Client: How does a nanobody grip a surface that mixes oily aromatic rings with long, flexible, charged side chains? That is the problem posed by the HicA toxin of a Thermococcus toxin-antitoxin system.

The target sequence: MPMKRDHLVSTLTSKGFQKVTNRDHDWFFFVDPHTGEVYTQIRTKLSRGKKYKTLSDDLLQKIRRQLKFENKKQFTDYIKCTYTHVDHYNSLKQRGLI

The starting nanobody: QVQLVESGGGLVQAGGSLRLSCAASGYTIDDYVHGWFRQAPGKEREGVAAMVNGGSLLLYADSVKGRFTISRDKGKNTVYLQMDSLKPEDTATYYCAAFPQDDTSGKYKHWGQGTQVTVSS

Predicted complex (target, then binder):
């Protein structure tokens, strides 16, 4: 299902990603919940502008893969707050991605 | 061939400053993400600063915010880490690392040899 851009941005910034903005994009980088280290290799970007207010399912799956969520259910659980910032850290660490 | 060579490490008293350099060859630095990492003996390596999109995005670990500044000189194809207000806990081997901005692997691909920074009290 499509999702509002602002909902995803709010979720990411409240649950373990640092937003950094340039002229064309908002960038999101995963942050270590224990040390505050920023993992530049775990990242996504979102275009700004009126035409990008809603994110398609295809774009959401691209974002999920870039942020290294293992599957759609895990990403949905993250958005619904049943999969946490620390859970994602543990997953990434166990998988050797960080 | 991509190569990164760090320099500028040394011994400095607490409160002092050092500037680390990372000379890059084999690529144009604005096409890559650059990170500075550090590792103290017996500790895991940690990222301290990063530069994305040719410097339009700068990132710092909380422990160094306000004290460290990452920058670059395109003409010298060199990335810098200015370290101010140094503390004994900043003592570590510092590494620069890089990967292409379009790389999807999620890993830094290229690493320098490291330069030692020692901060005495």
């Amino acid at each position: 299902m499509p999702m509002k851009r602002d909902h995803l941005v709010s979720t990411l910034t409240s649950k373990g990603f640092q937003k950094v903005t340039n002229r064309d994009h908002d960038w999101f980088f995963f942050v270590d919940p224990h040390t505050g280290e920023v993992y530049t290799q775990i990242r996504t970007k979102l275009s700004r502008g009126k035409k990008y207010k809603t994110l398609s399912d295809d774009l959401l799956q691209k974002i999920r893969r870039q942020l290294k969520f293992e599957n759609k259910k895990q990403f949905t659980d993250y958005i619904k707050c049943t999969y946490t910032h620390v859970d994602h850290y543990n997953s990434l660490k166990q998988r050797g991605l960080i | 061939q991509v190569q990164l060579v760090e320099s500028g490490g040394g011994l400095v008293q607490a409160g002092g400053s050092l500037r680390l350099s990372c000379a890059a060859s084999g690529y144009t630095i604005d096409d890559y993400v650059h990170g500075w990492f550090r590792q103290a003996p017996g500790k895991e390596r940690e990222g301290v600063a990063a530069m994305v999109n040719g410097g339009s995005l700068l990132l710092y670990a909380d422990s160094v915010k306000g004290r460290f500044t990452i920058s670059r000189d395109k003409g010298k194809n060199t990335v810098y880490l200015q370290m101010d207000s140094l503390k004994p806990e900043d003592t570590a081997t510092y590494y620069c690392a890089a990967f292409p901005q379009d790389d999807t692997s999620g890993k830094y691909k290229h690493w320098g040899q490291g330069t030692q920074v020692t901060v005495s009290s």

Consultant: Such a surface calls for matching both shape and polarity. All structures here are computed, and every verdict on binding comes from those models, not from measurement. The starting design has no reliably predicted binding position. Numbering runs sequentially along each chain, without an antibody scheme.

Client: What happens with L59V, in the binder's CDR2 loop?

Consultant: Predicted affinity is lower. Valine shortens the hydrophobic side chain, but neither version docks convincingly, so contacts cannot explain the drop. L59 stays.

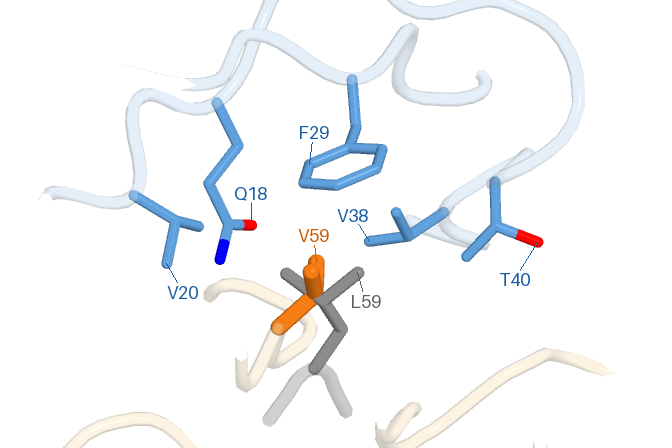
L59V near target V20, F29, V38 and T40, with the old side chain gray, the new one orange and target residues blue. Dashes in these pictures mark polar contacts in a single prediction; the discussion ignores those that don't recur across predictions.

Client: And Q101E, in CDR3?

Consultant: This candidate is expected to be a much stronger binder. A credible complex emerges, with E101 forming a salt bridge and a backbone hydrogen bond to target R43. Glutamate adds negative charge at almost the same size, which plausibly anchors the loop against that arginine. This becomes the best design so far.

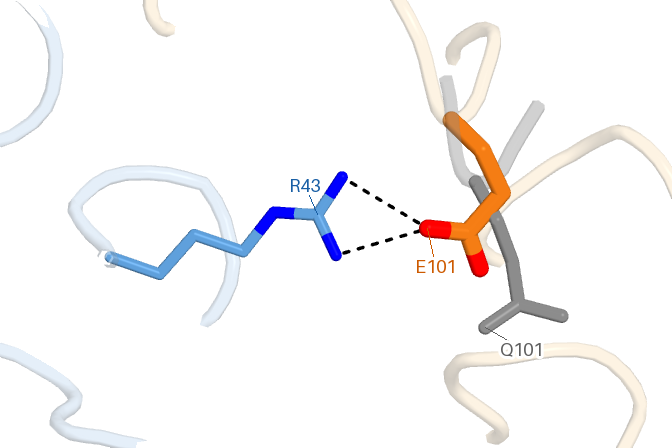
Q101E beside target R43.

Client: What about K107G, further along CDR3?

Consultant: Predicted affinity falls sharply. K107 rests against target L97, whereas glycine only grazes target Q41, and binder L59 also loses target T40. Lysine's long hydrocarbon stem probably supplies useful packing, so it stays.

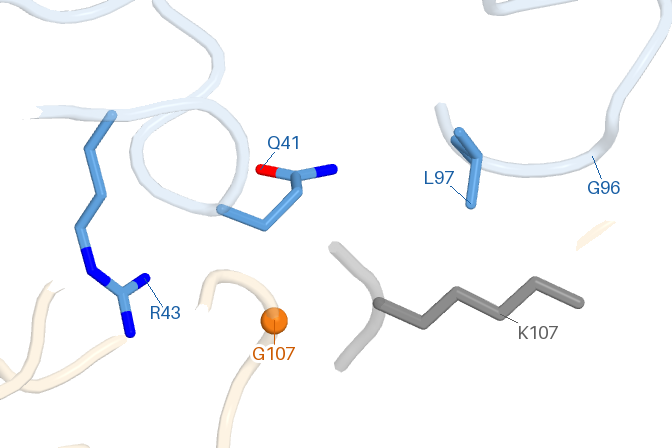
K107G with target Q41, R43, G96 and L97.

Client: Suppose CDR3 takes F99H.

Consultant: A much weaker binder is expected. F99 lies against target Q41 and R43; histidine instead hydrogen-bonds to target T40, and the nanobody shifts. It picks up packing on target T40 and V20, but binder V52 and N53 leave target W27, and binder A50 leaves T40. That looks like a poor trade, and F99 is retained.

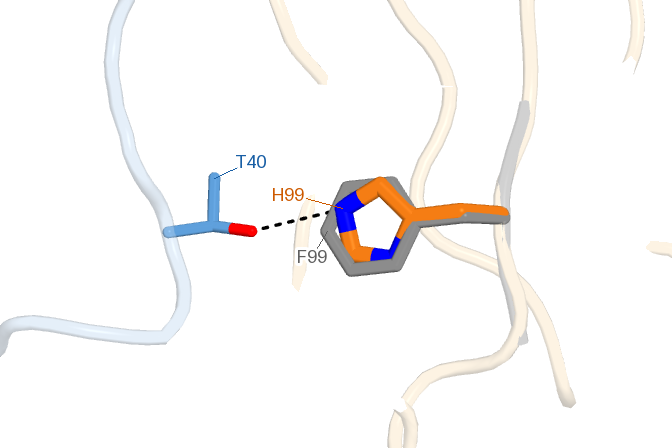
F99H near target T40, with the old binder laid onto the new pose.

Client: How does N53R fare in CDR2?

Consultant: Its predicted affinity is far lower. N53 sits against target W27, and with arginine there is no dependable model of the complex. A long, positive side chain may fit badly here, so the edit is dropped.

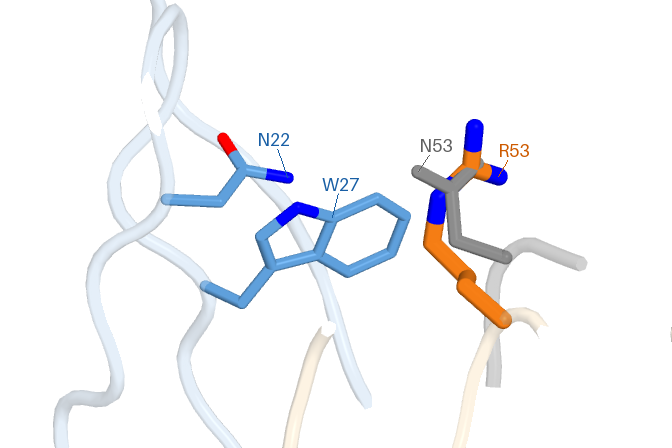
N53R near target N22 and W27.

Client: What if N53Y comes together with P100I in CDR3?

Consultant: The pair is expected to bind much more weakly. Originally N53 touches target W27 and P100 just brushes target R43; the candidate has no trustworthy placement. Tyrosine's bulk or the loss of proline's rigidity could be responsible, but the effects cannot be separated. Neither edit is kept.

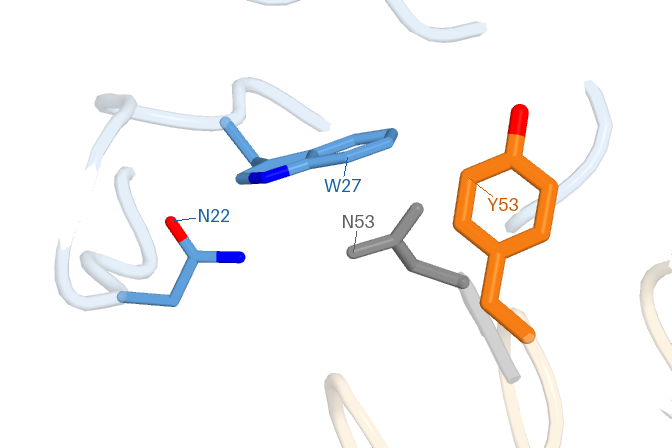
N53Y near target N22 and W27, with the variant laid onto the earlier design's pose.

Client: And V52Y, in CDR2?

Consultant: Predicted affinity drops steeply. V52 nestles against target W27 and F29, while the tyrosine version finds no convincing fit. Those rings seem to leave room for a compact hydrophobic group but not a large aromatic one. Valine remains.

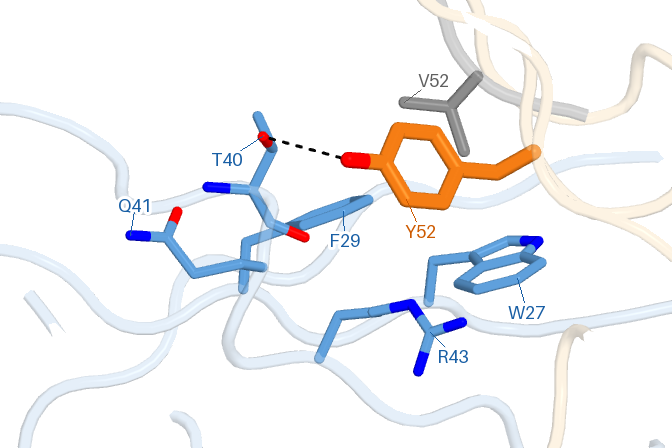
V52Y among target W27, F29, T40, Q41 and R43.

Client: What does T104D do in CDR3?

Consultant: It gives a higher predicted affinity. Aspartate preserves threonine's backbone hydrogen bond to target K68 and adds packing on target Q66, while binder S105 gains its own backbone hydrogen bond to K68. Negative charge may suit this basic neighborhood, although no salt bridge appears here in this model. The best design so far now carries Q101E and T104D.

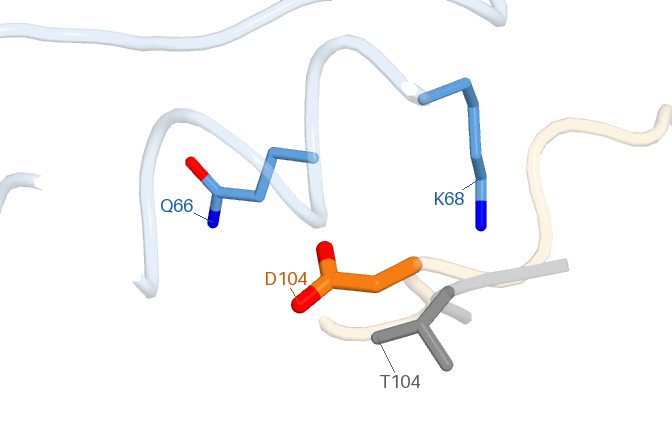
T104D beside target Q66 and K68.

Client: How about Y108K, at the end of CDR3?

Consultant: That is expected to be a far weaker binder. Y108 hydrogen-bonds to target T40 and leans on target Q41; with lysine, the docking becomes uncertain. A flexible, positive chain probably cannot replace a flat ring with a hydroxyl, so tyrosine stays.

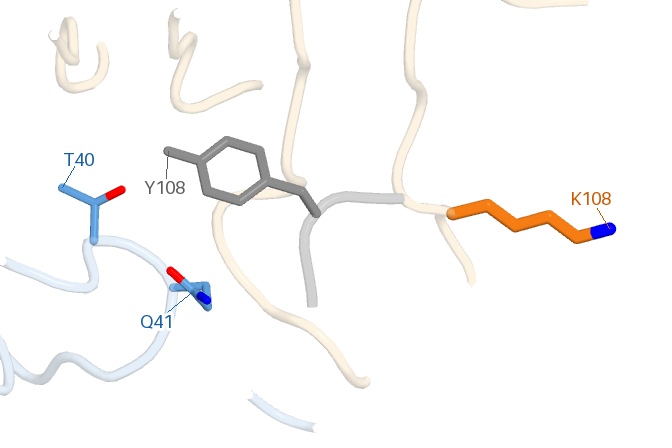
Y108K near target T40 and Q41, with the variant laid onto the earlier design's pose.

Client: What comes of combining L57F and L59M in CDR2?

Consultant: Predicted affinity is much lower. Position 57 keeps target V20, N22 and W27 but swaps F29 for T21, while position 59 keeps target F29 and swaps T40 for V38. Binder V52 gains target T40, yet V52 and N53 both lose target W27, and binder S56 loses its hydrogen bond to target N22. The replacements seem to unsettle the loop, though neither can be blamed individually. Both leucines stay.

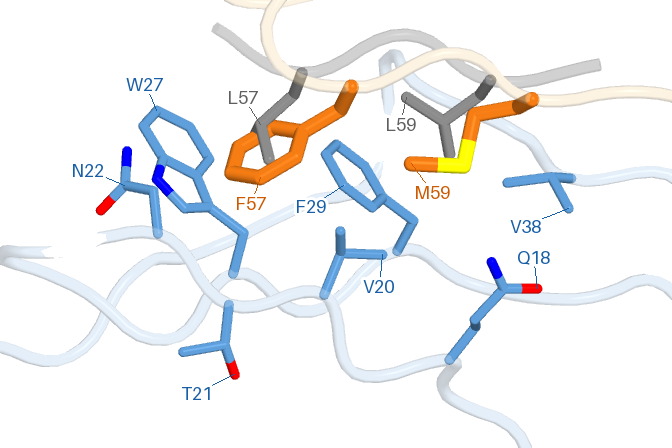
L57F and L59M with target V20, T21, N22, W27, F29 and V38.

Client: What does K107G do with D104 in place?

Consultant: It is expected to be a weaker binder, though the penalty is smaller than before. Again, packing on target L97 gives way to a faint touch on target Q41. The repeat supports a role for the lysine, which is kept.

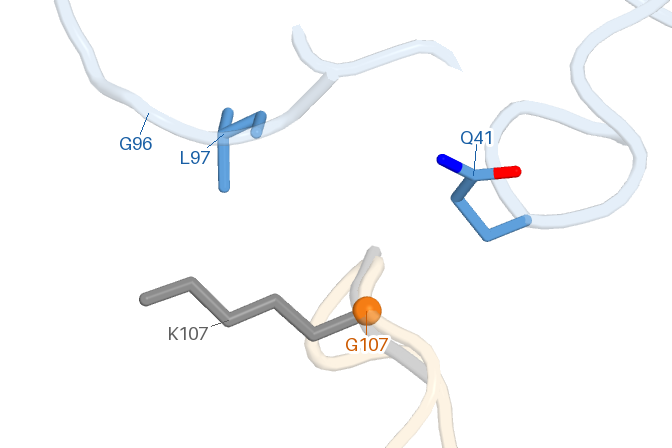
K107G with target Q41, G96 and L97.

Client: And F99D?

Consultant: Predicted affinity is far lower. Phenylalanine's packing on target T40, Q41 and R43 is replaced by a salt bridge to R43, but binder E101 loses its own bridge to that arginine. Binder V33 and P100 gain contact with R43, and E101 with target W27, while binder N53 loses W27 and L59 loses T40. The new bridge apparently displaces an existing one at the cost of packing. F99 stays for this round.

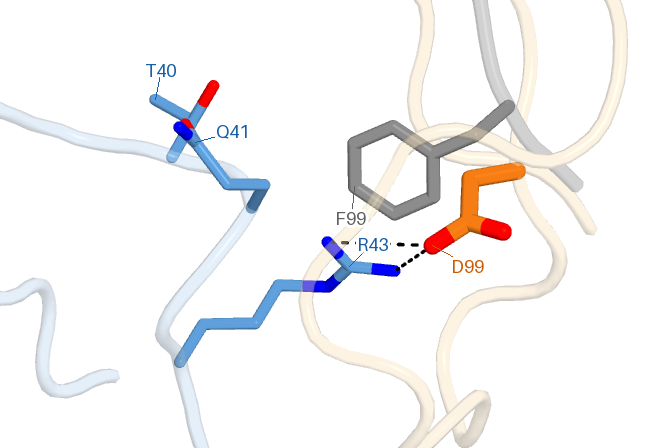
F99D with target T40, Q41 and R43.

Client: What about V33A, in CDR1?

Consultant: The models expect a much weaker binder. Valine and alanine both only skim target R43, and binder V52 gains target T40, so the contacts do not account for the loss. Valine is retained.

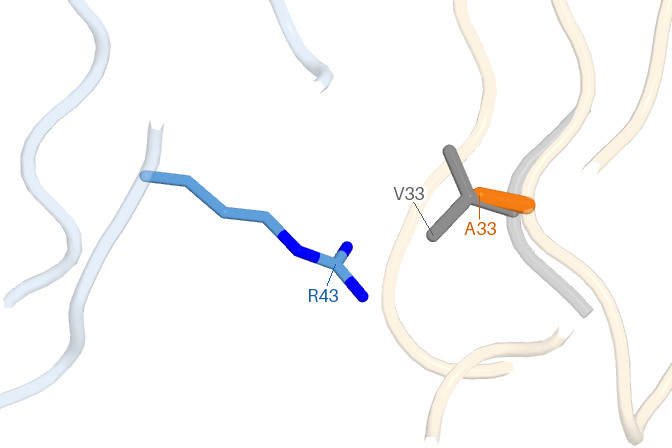
V33A near target R43.

Client: What if N53D and F99D arrive together?

Consultant: Predicted affinity is higher. Where N53 simply packs on target W27, D53 also hydrogen-bonds to target N22, H25 and W27. D99 bridges to target R43, and binder E101 again gives up that bridge. Binder V33 now packs on W27 and R43, L57 trades target F29 for T21, and L59 loses target T40.

Since F99D alone hurts the same parent, N53D makes the difference here, plausibly because a short carboxylate accepts hydrogen bonds well. N53D is never tried alone, so whether F99D helps it is unknown. Both edits join the best design so far.

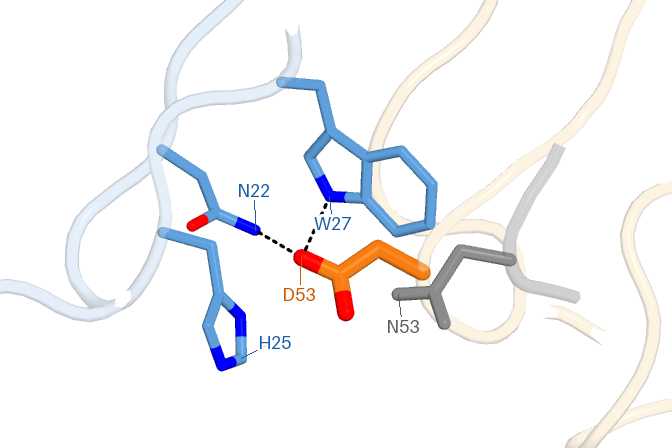
N53D with target N22, H25 and W27.

Client: How does D103E turn out in CDR3?

Consultant: It is expected to bind far more weakly. D103 lightly touches target R43 and Q66, and glutamate grazes only Q66. Meanwhile binder D53 loses its hydrogen bond to target H25 and gains a salt bridge and backbone hydrogen bond to target R23, and binder L57 moves from target T21 back to F29. The extra length may disturb the fit indirectly, but local contacts explain little. D103 stays.

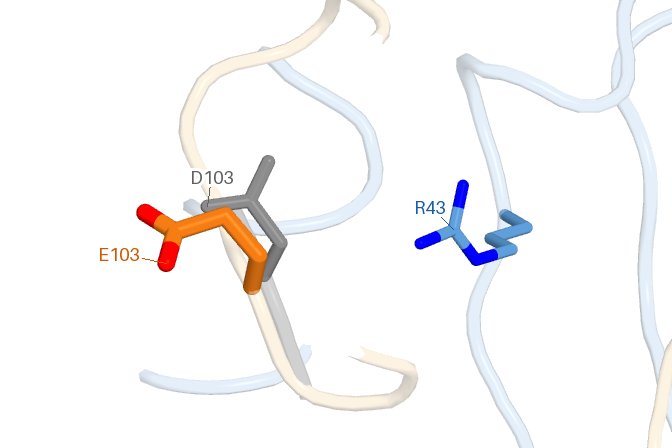
D103E near target R43.

Client: And D104A?

Consultant: Predicted affinity goes down. In the best design so far, D104 packs on target R65 and forms a salt bridge with it. Alanine loses both while keeping the packing on target Q66 and the backbone bond to target K68. That points to a contribution from the acidic side chain itself, so it is kept.

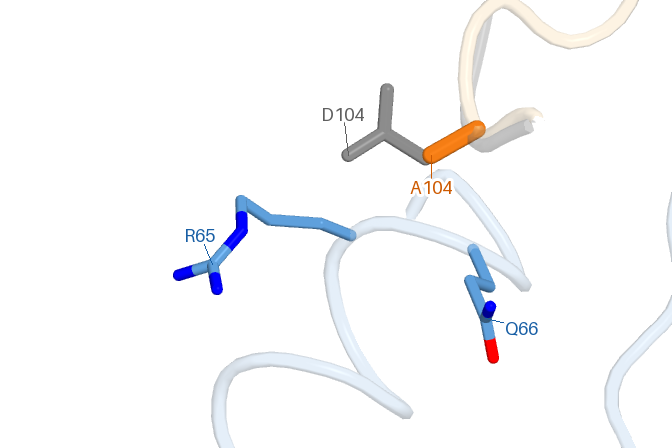
D104A beside target R65 and Q66.

Client: What follows from D53W?

Consultant: A far weaker binder is expected. The aspartate's hydrogen bonds to target N22, H25 and W27 give way to a complex that cannot be reliably modelled. Together with the arginine result, this suggests the position needs something short and polar. D53 remains.

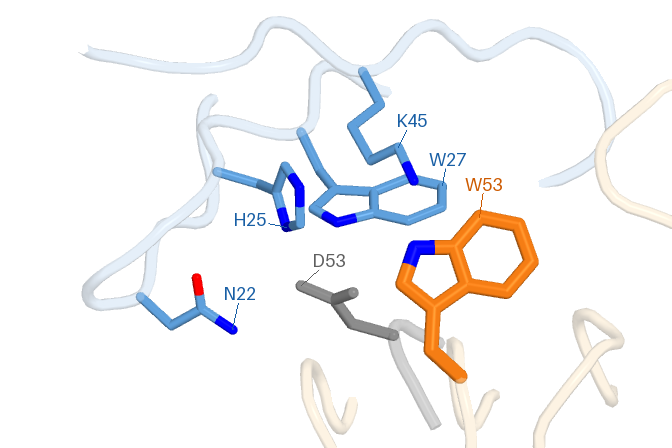
D53W near target N22, H25, W27 and K45, with the variant laid onto the earlier design's pose.

Client: And V33W?

Consultant: Predicted affinity is much lower. V33 tucks against target W27 and R43, and tryptophan leaves no credible docking, perhaps through crowding. Alanine also fares badly, so valine's intermediate size seems to suit this spot, and it stays.

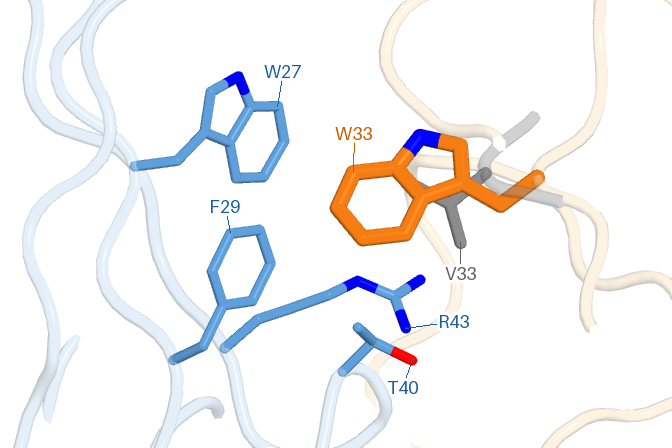
V33W among target W27, F29, T40 and R43.

Client: Which design comes out best overall?

Consultant: The one carrying N53D, F99D, Q101E and T104D. It has a confidently modelled interface and is expected to be a much stronger binder than the start.

Its sequence: QVQLVESGGGLVQAGGSLRLSCAASGYTIDDYVHGWFRQAPGKEREGVAAMVDGGSLLLYADSVKGRFTISRDKGKNTVYLQMDSLKPEDTATYYCAADPEDDDSGKYKHWGQGTQVTVSS

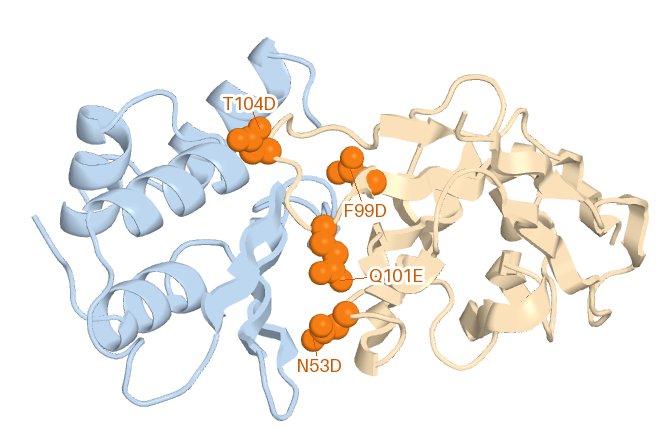
The whole final complex, with the target pale blue, the binder pale orange and side chains that differ from the start as orange spheres.

Client: So what does this target want from a binder?

Consultant: The predictions favor well-placed acids facing its basic residues. In the final model, binder D99 pairs with target R43, E101 with K45, and D104 with R65. Binder framework residue E44 also pairs with target K93, though no edit tests it.

Around target W27 and F29, they favor modestly sized hydrophobic side chains at binder V33, V52, L57 and L59, with a short hydrogen-bond acceptor, D53, facing target N22, H25 and W27. Binder Y108 supplies a ring and hydroxyl for target T40 and Q41, and K107 a long stem for target L97.

They disfavor bulky replacements at binder positions 33, 52 and 53, trimming V33, D104 or K107, lengthening D103, and putting positive charge at 53 or 108. Even an attractive salt bridge depends on its surroundings: aspartate at 99 is favored only in company with aspartate at 53.